# Editing a nanobody against nucleoid-associated protein FOJ82_15295

Target, the bacterial protein FOJ82_15295 (possibly one domain of it): MFEGLDMNALMEQAQKLQADMLKAQQEQAAKTFEGDAGGGLVKVTVSGSGELTDVQIKPEACDPDDTETLAALIIAAFRTAKEQADDAMKAGMPDMPQMPGMPGAPGGIGF

Starting nanobody: EVQLVESGGGVVQPGGSLRLSCVASRIDVSRVIMAWYRQTPGNQRDWLATIIAKGRLFYADSVKGRFTVSRDNAKNTVYLQMNSLRPEDTALYYCRDVTNDYWGQGTLVTVSS

Modelled complex:
Amino acid sequence: MFEGLDMNALMEQAQKLQADMLKAQQEQAAKTFEGDAGGGLVKVTVSGSGELTDVQIKPEACDPDDTETLAALIIAAFRTAKEQADDAMKAGMPDMPQMPGMPGAPGGIGF
Amino acid sequence: EVQLVESGGGVVQPGGSLRLSCVASRIDVSRVIMAWYRQTPGNQRDWLATIIAKGRLFYADSVKGRFTVSRDNAKNTVYLQMNSLRPEDTALYYCRDVTNDYWGQGTLVTVSS
């Protein structure tokens, strides 16, 4: 028996969570994150949504006989920037209240 | 399992020298990008030097002229020669396989009177 369960209060909590999540996503998408590799030979910029938006390559990284090194540097720089974006997303997400019967929760049924 | 093991850290007086070693297993140091970093408590790891697969070397301005990276492919080992050490060089020193994102456990360098 769910004593004290109020469907109006649960719906208001769900609506506030949805609004907080949307706001957090919008604020996150406006951020940018940089990663570098090789001591700045390659710098990559990733948006808060994880989109690659810029790659800056120093001439010292450009060797036509060694394209594998440049590719590895780009991947390493992107990895760094993507981790920062992911970490920032976790830090900016609103707390998830535990509510019985909430859609997507363990044991919950969608509205 | 890739393993990077740093050694050669210790206590040295200002102006002294140390040579750090990074022995790799299960990767070939001649085919990857290897780098040295250092870290003081409460701070991010600072990049110091990089050696790319073809052997070109890159240094942070803070250590250029004092630190030298070298590689011995037969021993699968990367070295960091540190000369003219200063108290601000006191840190935990790490080697890293940048290509595959593996880190060693670090070796402590203390520069003090």
């Amino acid at each position: 028996m769910f004593e004290g369960l109020d469907m109006n209060a649960l719906m208001e909590q769900a609506q506030k969570l949805q609004a907080d999540m949307l706001k957090a996503q919008q604020e996150q998408a406006a951020k940018t994150f940089e990663g570098d590799a090789g001591g700045g030979l390659v710098k990559v910029t990733v948006s808060g949504s994880g989109e690659l938006t810029d790659v800056q390559i120093k001439p010292e990284a450009c060797d036509p006989d060694d394209t594998e090194t440049l590719a590895a540097l780009i991947i390493a720089a992107f990895r760094t920037a993507k981790e920062q974006a992911d970490d920032a997303m976790k830090a900016g997400m609103p707390d998830m209240p535990q509510m019985p019967g909430m859609p997507g929760a363990p044991g919950g049924i969608g509205f | 399992e890739v393993q990077l093991v740093e050694s050669g850290g210790g206590v040295v007086q200002p102006g002294g020298s140390l040579r750090l070693s990074c022995v790799a297993s299960r990767i070939d140091v001649s085919r990857v990008i290897m780098a040295w970093y250092r870290q003081t408590p409460g701070n991010q790891r600072d990049w110091l030097a990089t050696i790319i697969a073809k052997g070109r070397l890159f240094y942070a301005d803070s250590v250029k002229g004092r630190f030298t990276v070298s590689r011995d492919n037969a021993k699968n080992t990367v070295y960091l020669q540190m000369n003219s050490l200063r108290p601000e060089d006191t840190a935990l020193y790490y080697c890293r396989d940048v290509t595959n994102d593996y880190w060693g456990q670090g070796t402590l360098v203390t520069v003090s009177s």

The site spans a helical stretch of the target from E68 to E83, a neighbouring patch from D36 to L41 that includes a glycine-rich loop, and an acidic segment from E60 to D66. Residues are numbered sequentially along each chain, without an antibody numbering scheme.

All structures and binding effects here are computed, not measured. Each round edits the best design so far, called the parent sequence. Edited residues always belong to the binder.

## Round 1

The edits are I52->V and F58->Q in CDR2, and D101->I in CDR3. I52 rests against target T69 and F58 against L41, while D101 lies along R79, near the like-charged E83.

Predicted affinity: a steep decline from the parent sequence. No reliable pose emerges, and the edits are dropped. Shortening one hydrophobic side chain and making another polar may weaken CDR2 packing.

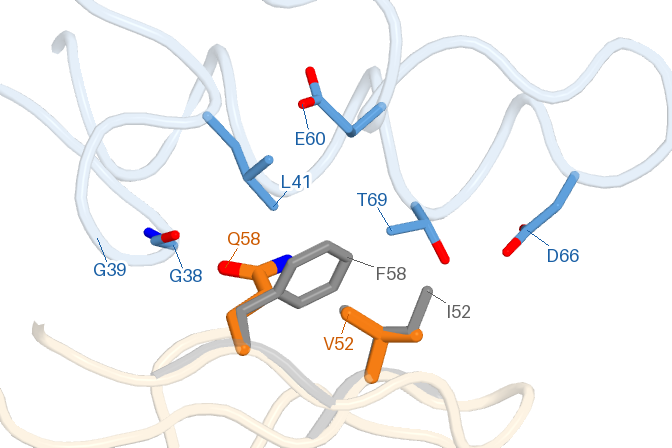
F58->Q and I52->V overlaid on the parent pose near target L41 and T69, with old side chains gray, new ones orange and target residues blue. Dashes in these pictures mark polar contacts in a single prediction; the discussion ignores those that don't recur across predictions.

## Round 2

This round pairs K54->N in CDR2 with D101->N. K54 hydrogen-bonds to the backbone of target D65 and touches D66, and D101 sits by R79 and E83.

In the model, the pair sharply reduces binding and is discarded. Both edits swap a charge for a neutral amide, but with no dependable pose, the contacts offer no explanation.

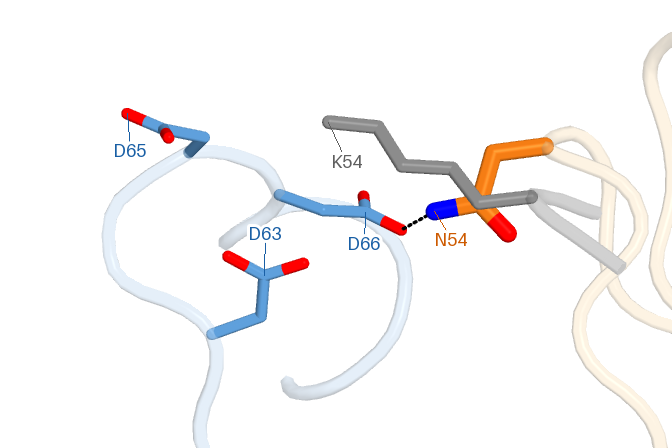
K54->N beside target D63, D65 and D66.

## Round 3

CDR3 receives T99->W and D101->N. T99 only grazes target A72 and R79, and D101 leans on R79.

The model suggests that these edits leave affinity far lower than before. The parent sequence stays. The variant has no clear placement, so the cause remains open.

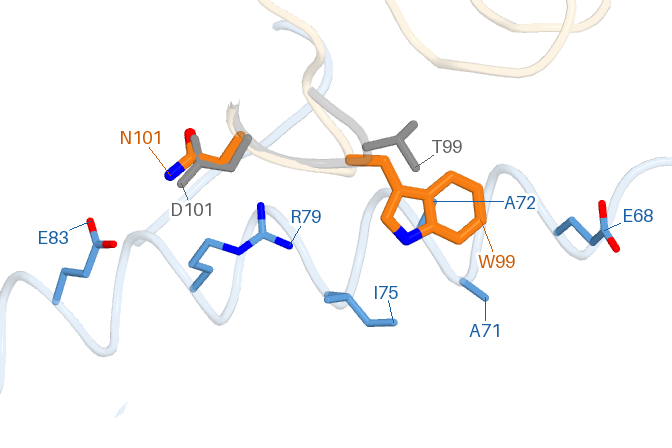
T99->W and D101->N overlaid on the parent pose near target A72, I75, R79 and E83.

## Round 4

The edits are I33->F in CDR1, with T50->R and F58->L in CDR2. I33 contacts target L73, T50 brushes G38 and G39, and F58 covers L41.

Following these edits, the predicted complex is much less stable, and none is kept. There is no trustworthy pose, but larger side chains at 33 and 50 could crowd the helix and glycine loop.

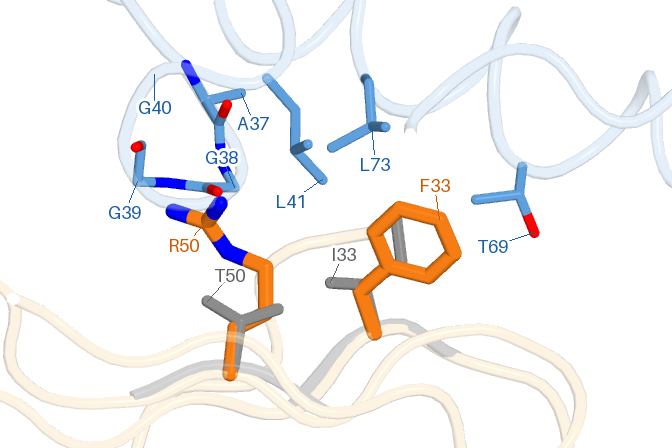
I33->F and T50->R overlaid on the parent pose near target G38, G39 and L73.

## Round 5

K54->Q joins V98->A and T99->S in CDR3. K54 meets target D65 and D66. V98 lightly touches A76 and R79, and T99 skims A72 and R79.

Relative to the parent sequence, the edits greatly weaken the modelled association and are set aside. No firm pose results. Trimming two CDR3 side chains may remove what little contact they offer the helix.

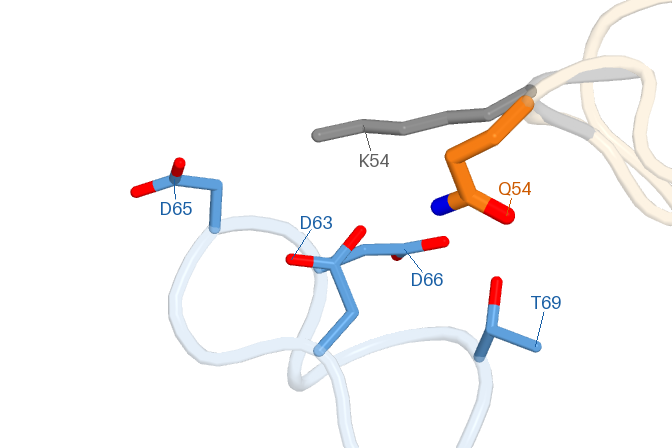
K54->Q overlaid on the parent pose near target D63, D65 and D66.

## Round 6

This round combines T50->F, K54->S and V98->D. T50 sits at the edge of target G38 and G39, K54 bonds to the D65 backbone, and V98 just reaches A76 and R79.

Computed affinity: a large decline from the parent sequence, which is retained. The binding mode is unresolved. As in round 4, a bulky residue at 50 may clash with the glycine loop, though other edits accompany it both times.

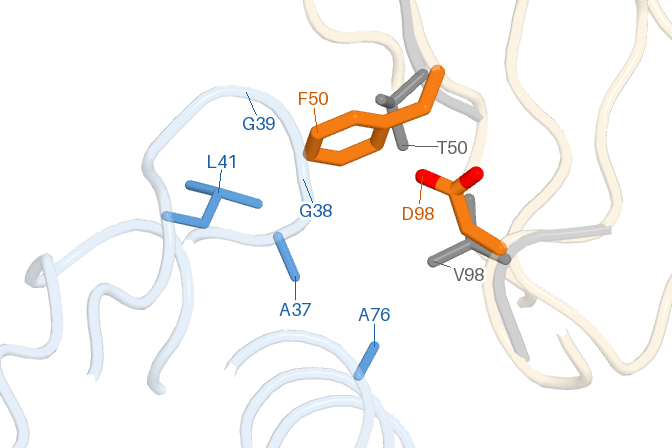
T50->F and V98->D overlaid on the parent pose near target G38, G39 and A76.

## Round 7

The edits are I33->L and, in CDR2, R56->P. I33 lies against target L73, and R56 hydrogen-bonds to the E60 backbone.

Their predicted effect is to cut binding heavily, so neither carries forward. The model finds no convincing pose. Proline cannot donate a hydrogen bond and constrains the backbone, making it the likelier suspect.

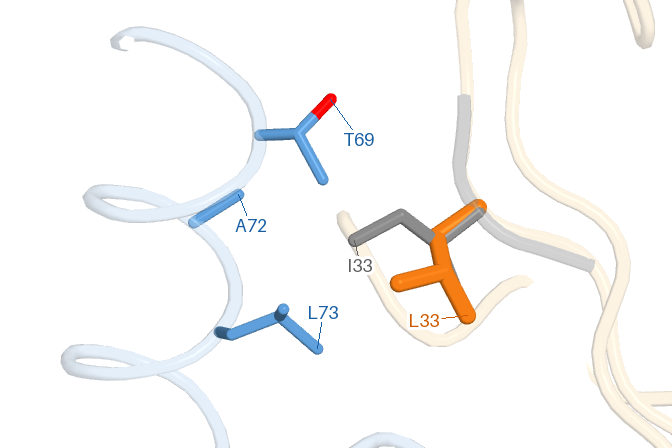
I33->L overlaid on the parent pose near target T69, A72 and L73.

## Round 8

K54->N and R56->N come with T99->V. K54 and R56 bond to the target backbone at D65 and E60 respectively, while T99 makes marginal contact with A72 and R79.

The model puts affinity far below that of the parent sequence, and the edits are dropped. No pose is dependable. Removing both positive charges that face the acidic segment may cost too much attraction.

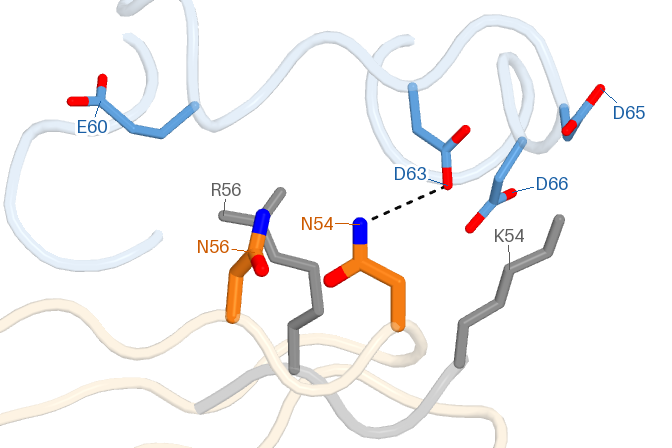
K54->N and R56->N beside target E60, D63, D65 and D66.

## Round 9

CDR2 takes K54->V, R56->T and F58->L. The original residues engage target D65 and D66, E60, and L41, respectively.

After these edits, the modelled complex is far less stable and has no settled arrangement. The parent sequence stands. Both charges are again gone, and leucine may cover L41 less well than a ring does.

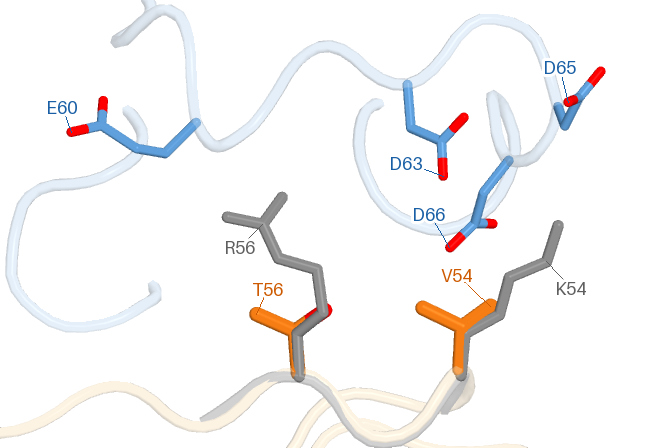
K54->V and R56->T overlaid on the parent pose near target E60, D63, D65 and D66.

## Round 10

The edits are K54->N, V98->E and T99->W. K54 contacts target D65 and D66, while V98 and T99 only skim the helix around A72, A76 and R79.

Compared with the parent sequence, they greatly strengthen the predicted association, and this variant becomes the new parent sequence.

The binder shifts on the target. N54 hydrogen-bonds to D66 and T69, and E98 to the backbone of G38. W99 spreads over A72, I75, A76 and R79, and its backbone hydrogen-bonds to R79. The broad indole ring plausibly suits a surface where small alanines leave room.

Elsewhere, binder T50 settles against G38, I52 reaches L73, and R56 gains a salt bridge to D63. Binder R96 is no longer near the like-charged R79, and D101 loses its contact with R79.

No single edit earns the credit. K54->N and T99->W each appeared in unfavorable combinations earlier, so their value seems to depend on each other, on E98 or on the shifted pose.

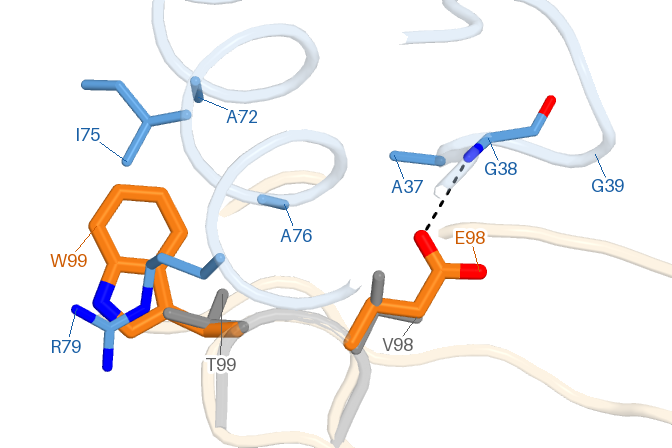
T99->W and V98->E near target G38, A72, I75, A76 and R79, with the old binder overlaid on the new pose.

## Round 11

This round makes R56->N, W99->Y and, in CDR3, N100->W. R56 forms salt bridges with target D63 and D66, bonds to the E60 backbone and touches T69. W99 covers the helix from A72 to R79, and N100 hydrogen-bonds to R79.

Expected affinity: a major decline from the parent sequence, so the edits are discarded. No credible pose remains. Asparagine cannot form salt bridges, tyrosine offers a smaller ring, and tryptophan at 100 may disrupt the bond to R79. Any of these could contribute.

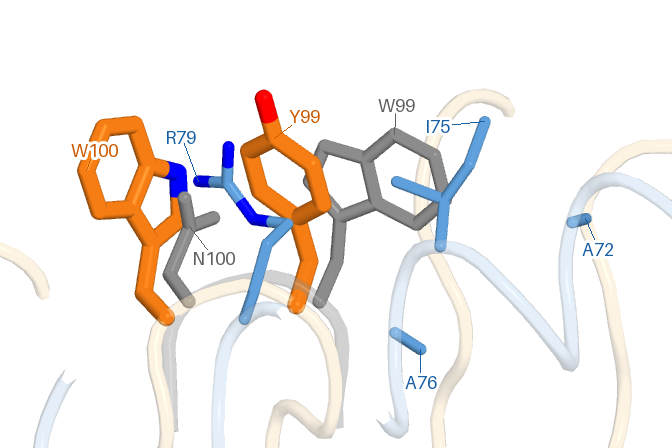
W99->Y and N100->W overlaid on the parent pose near target A72, I75, A76 and R79.

## Round 12

The edits are N54->Q, F58->E and E98->D. N54 bonds to target D66 and T69, F58 rests on L41 and T69, and E98 bonds to the G38 backbone.

Together they strongly reduce computed binding and are not kept. The pose is uncertain. Glutamate at 58 brings negative charge to a hydrophobic contact near the acidic segment, and the length changes at 54 and 98 may misalign hydrogen bonds.

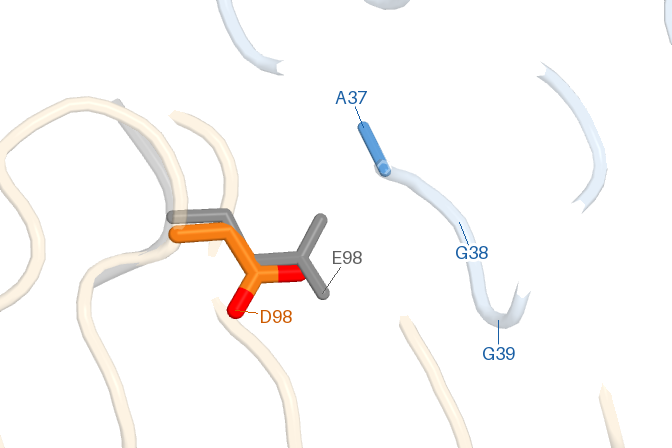
E98->D overlaid on the parent pose near target A37, G38 and G39.

## Round 13

L57->I in CDR2 is paired with D101->N. L57 has no consistent target contact, and D101 lies near the like-charged target E83.

The model suggests that the pair leaves affinity higher than before, and both edits enter the parent sequence. I57 still makes no lasting contact, whereas N101 hydrogen-bonds to E83. Trading repulsion for a hydrogen bond is the likely reason, although an indirect effect of I57 is possible. D101->N was also in the unfavorable variants of rounds 2 and 3, before the pose shifted, so context appears to matter.

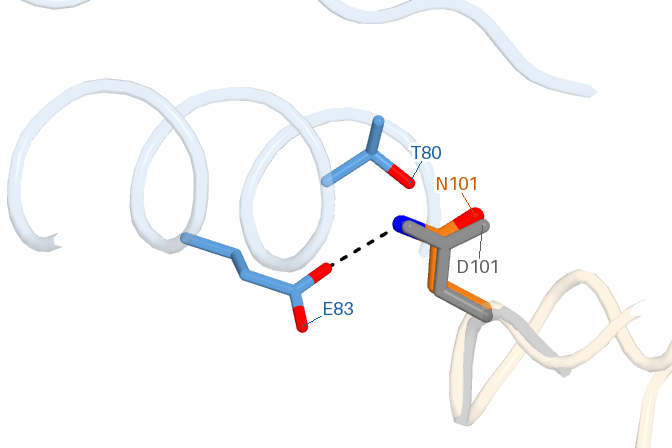
D101->N beside target T80 and E83.

## Round 14

N54->K and N101->D restore two starting residues. N54 hydrogen-bonds to target D66 and T69, and N101 to E83.

Following these edits, the predicted complex is much less stable, and the parent sequence keeps both asparagines. No reliable pose is available. Aspartate presumably repels E83 again, and lysine may be too long for the shifted pose despite its complementary charge.

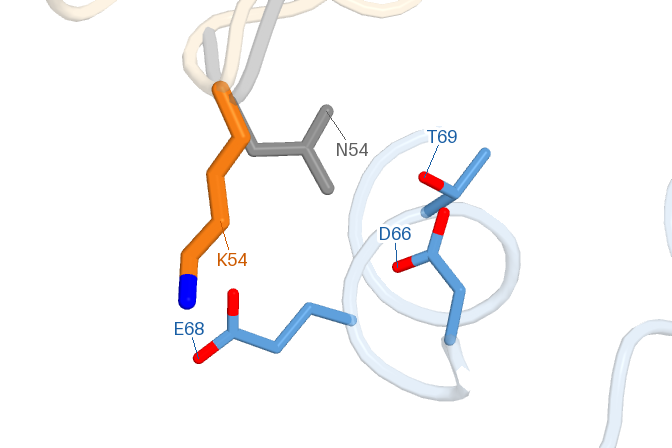
N54->K overlaid on the parent pose near target D66, E68 and T69.

## Round 15

The edits are N54->M, F58->R and N101->R. N54 bonds to target D66 and T69, F58 contacts L41 and T69, and N101 bonds to E83.

Relative to the parent sequence, they severely weaken the modelled association and are dropped. The binder has no clear placement. Methionine lacks the amide's hydrogen bonding, and the arginines may fit poorly even with acidic residues nearby.

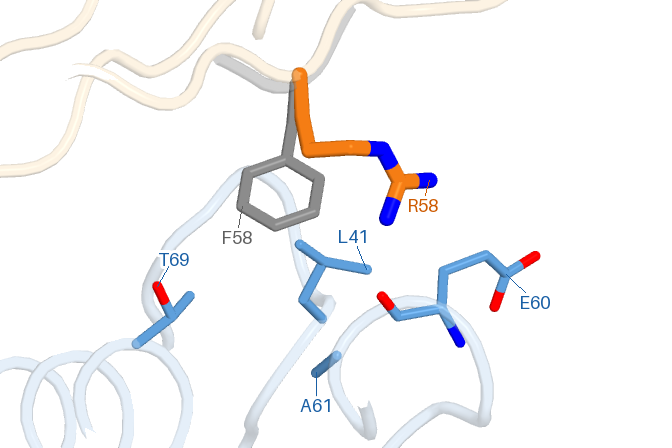
F58->R overlaid on the parent pose near target L41, E60 and T69.

## Round 16

This round combines I52->H, N54->Y and E98->L. I52 lies against target T69 and L73, and N54 bonds to D66 and T69. E98 touches A37 and bonds to the G38 backbone.

Predicted affinity: a steep decline from the parent sequence, which stays. No dependable pose emerges. Leucine's side chain cannot hydrogen-bond to G38, and two new rings may crowd T69.

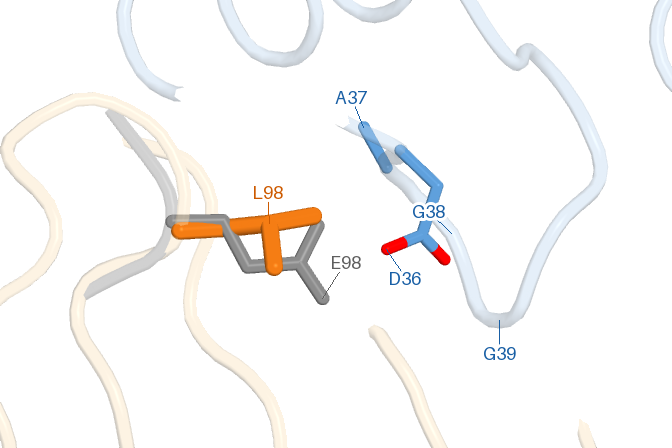
E98->L overlaid on the parent pose near target A37, G38 and G39.

## What the target wants

The best design comes from round 13 and carries K54->N, L57->I, V98->E, T99->W and D101->N. It is predicted to bind far better than the starting nanobody, although its modelled interface is only moderately certain.

Final sequence: EVQLVESGGGVVQPGGSLRLSCVASRIDVSRVIMAWYRQTPGNQRDWLATIIANGRIFYADSVKGRFTVSRDNAKNTVYLQMNSLRPEDTALYYCRDEWNNYWGQGTLVTVSS

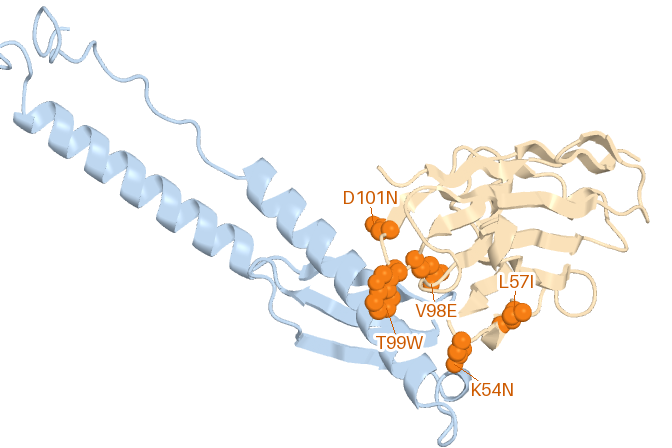
The whole final complex, with the target pale blue, the binder pale orange and side chains that differ from the start as orange spheres.

The predictions favor hydrophobic coverage of the target helix, with a large aromatic, W99, over A72, I75, A76 and R79, and aliphatic I33 and I52 against L73. Binder F58 covers target L41 and T69. At the glycine loop, framework W47 and a small T50 provide packing, while E98 reaches the G38 backbone.

Around this core, they favor a positive R56 for target D63 and D66, and short neutral amides elsewhere: N54 for D66 and T69, N100 for R79, and N101 for E83.

They disfavor bulk at binder position 50, replacing R56 or F58, and, in the final pose, negative charge at 101 or longer side chains at 54. Every round changes several residues, so these preferences are inferred from combinations and may not hold for single edits.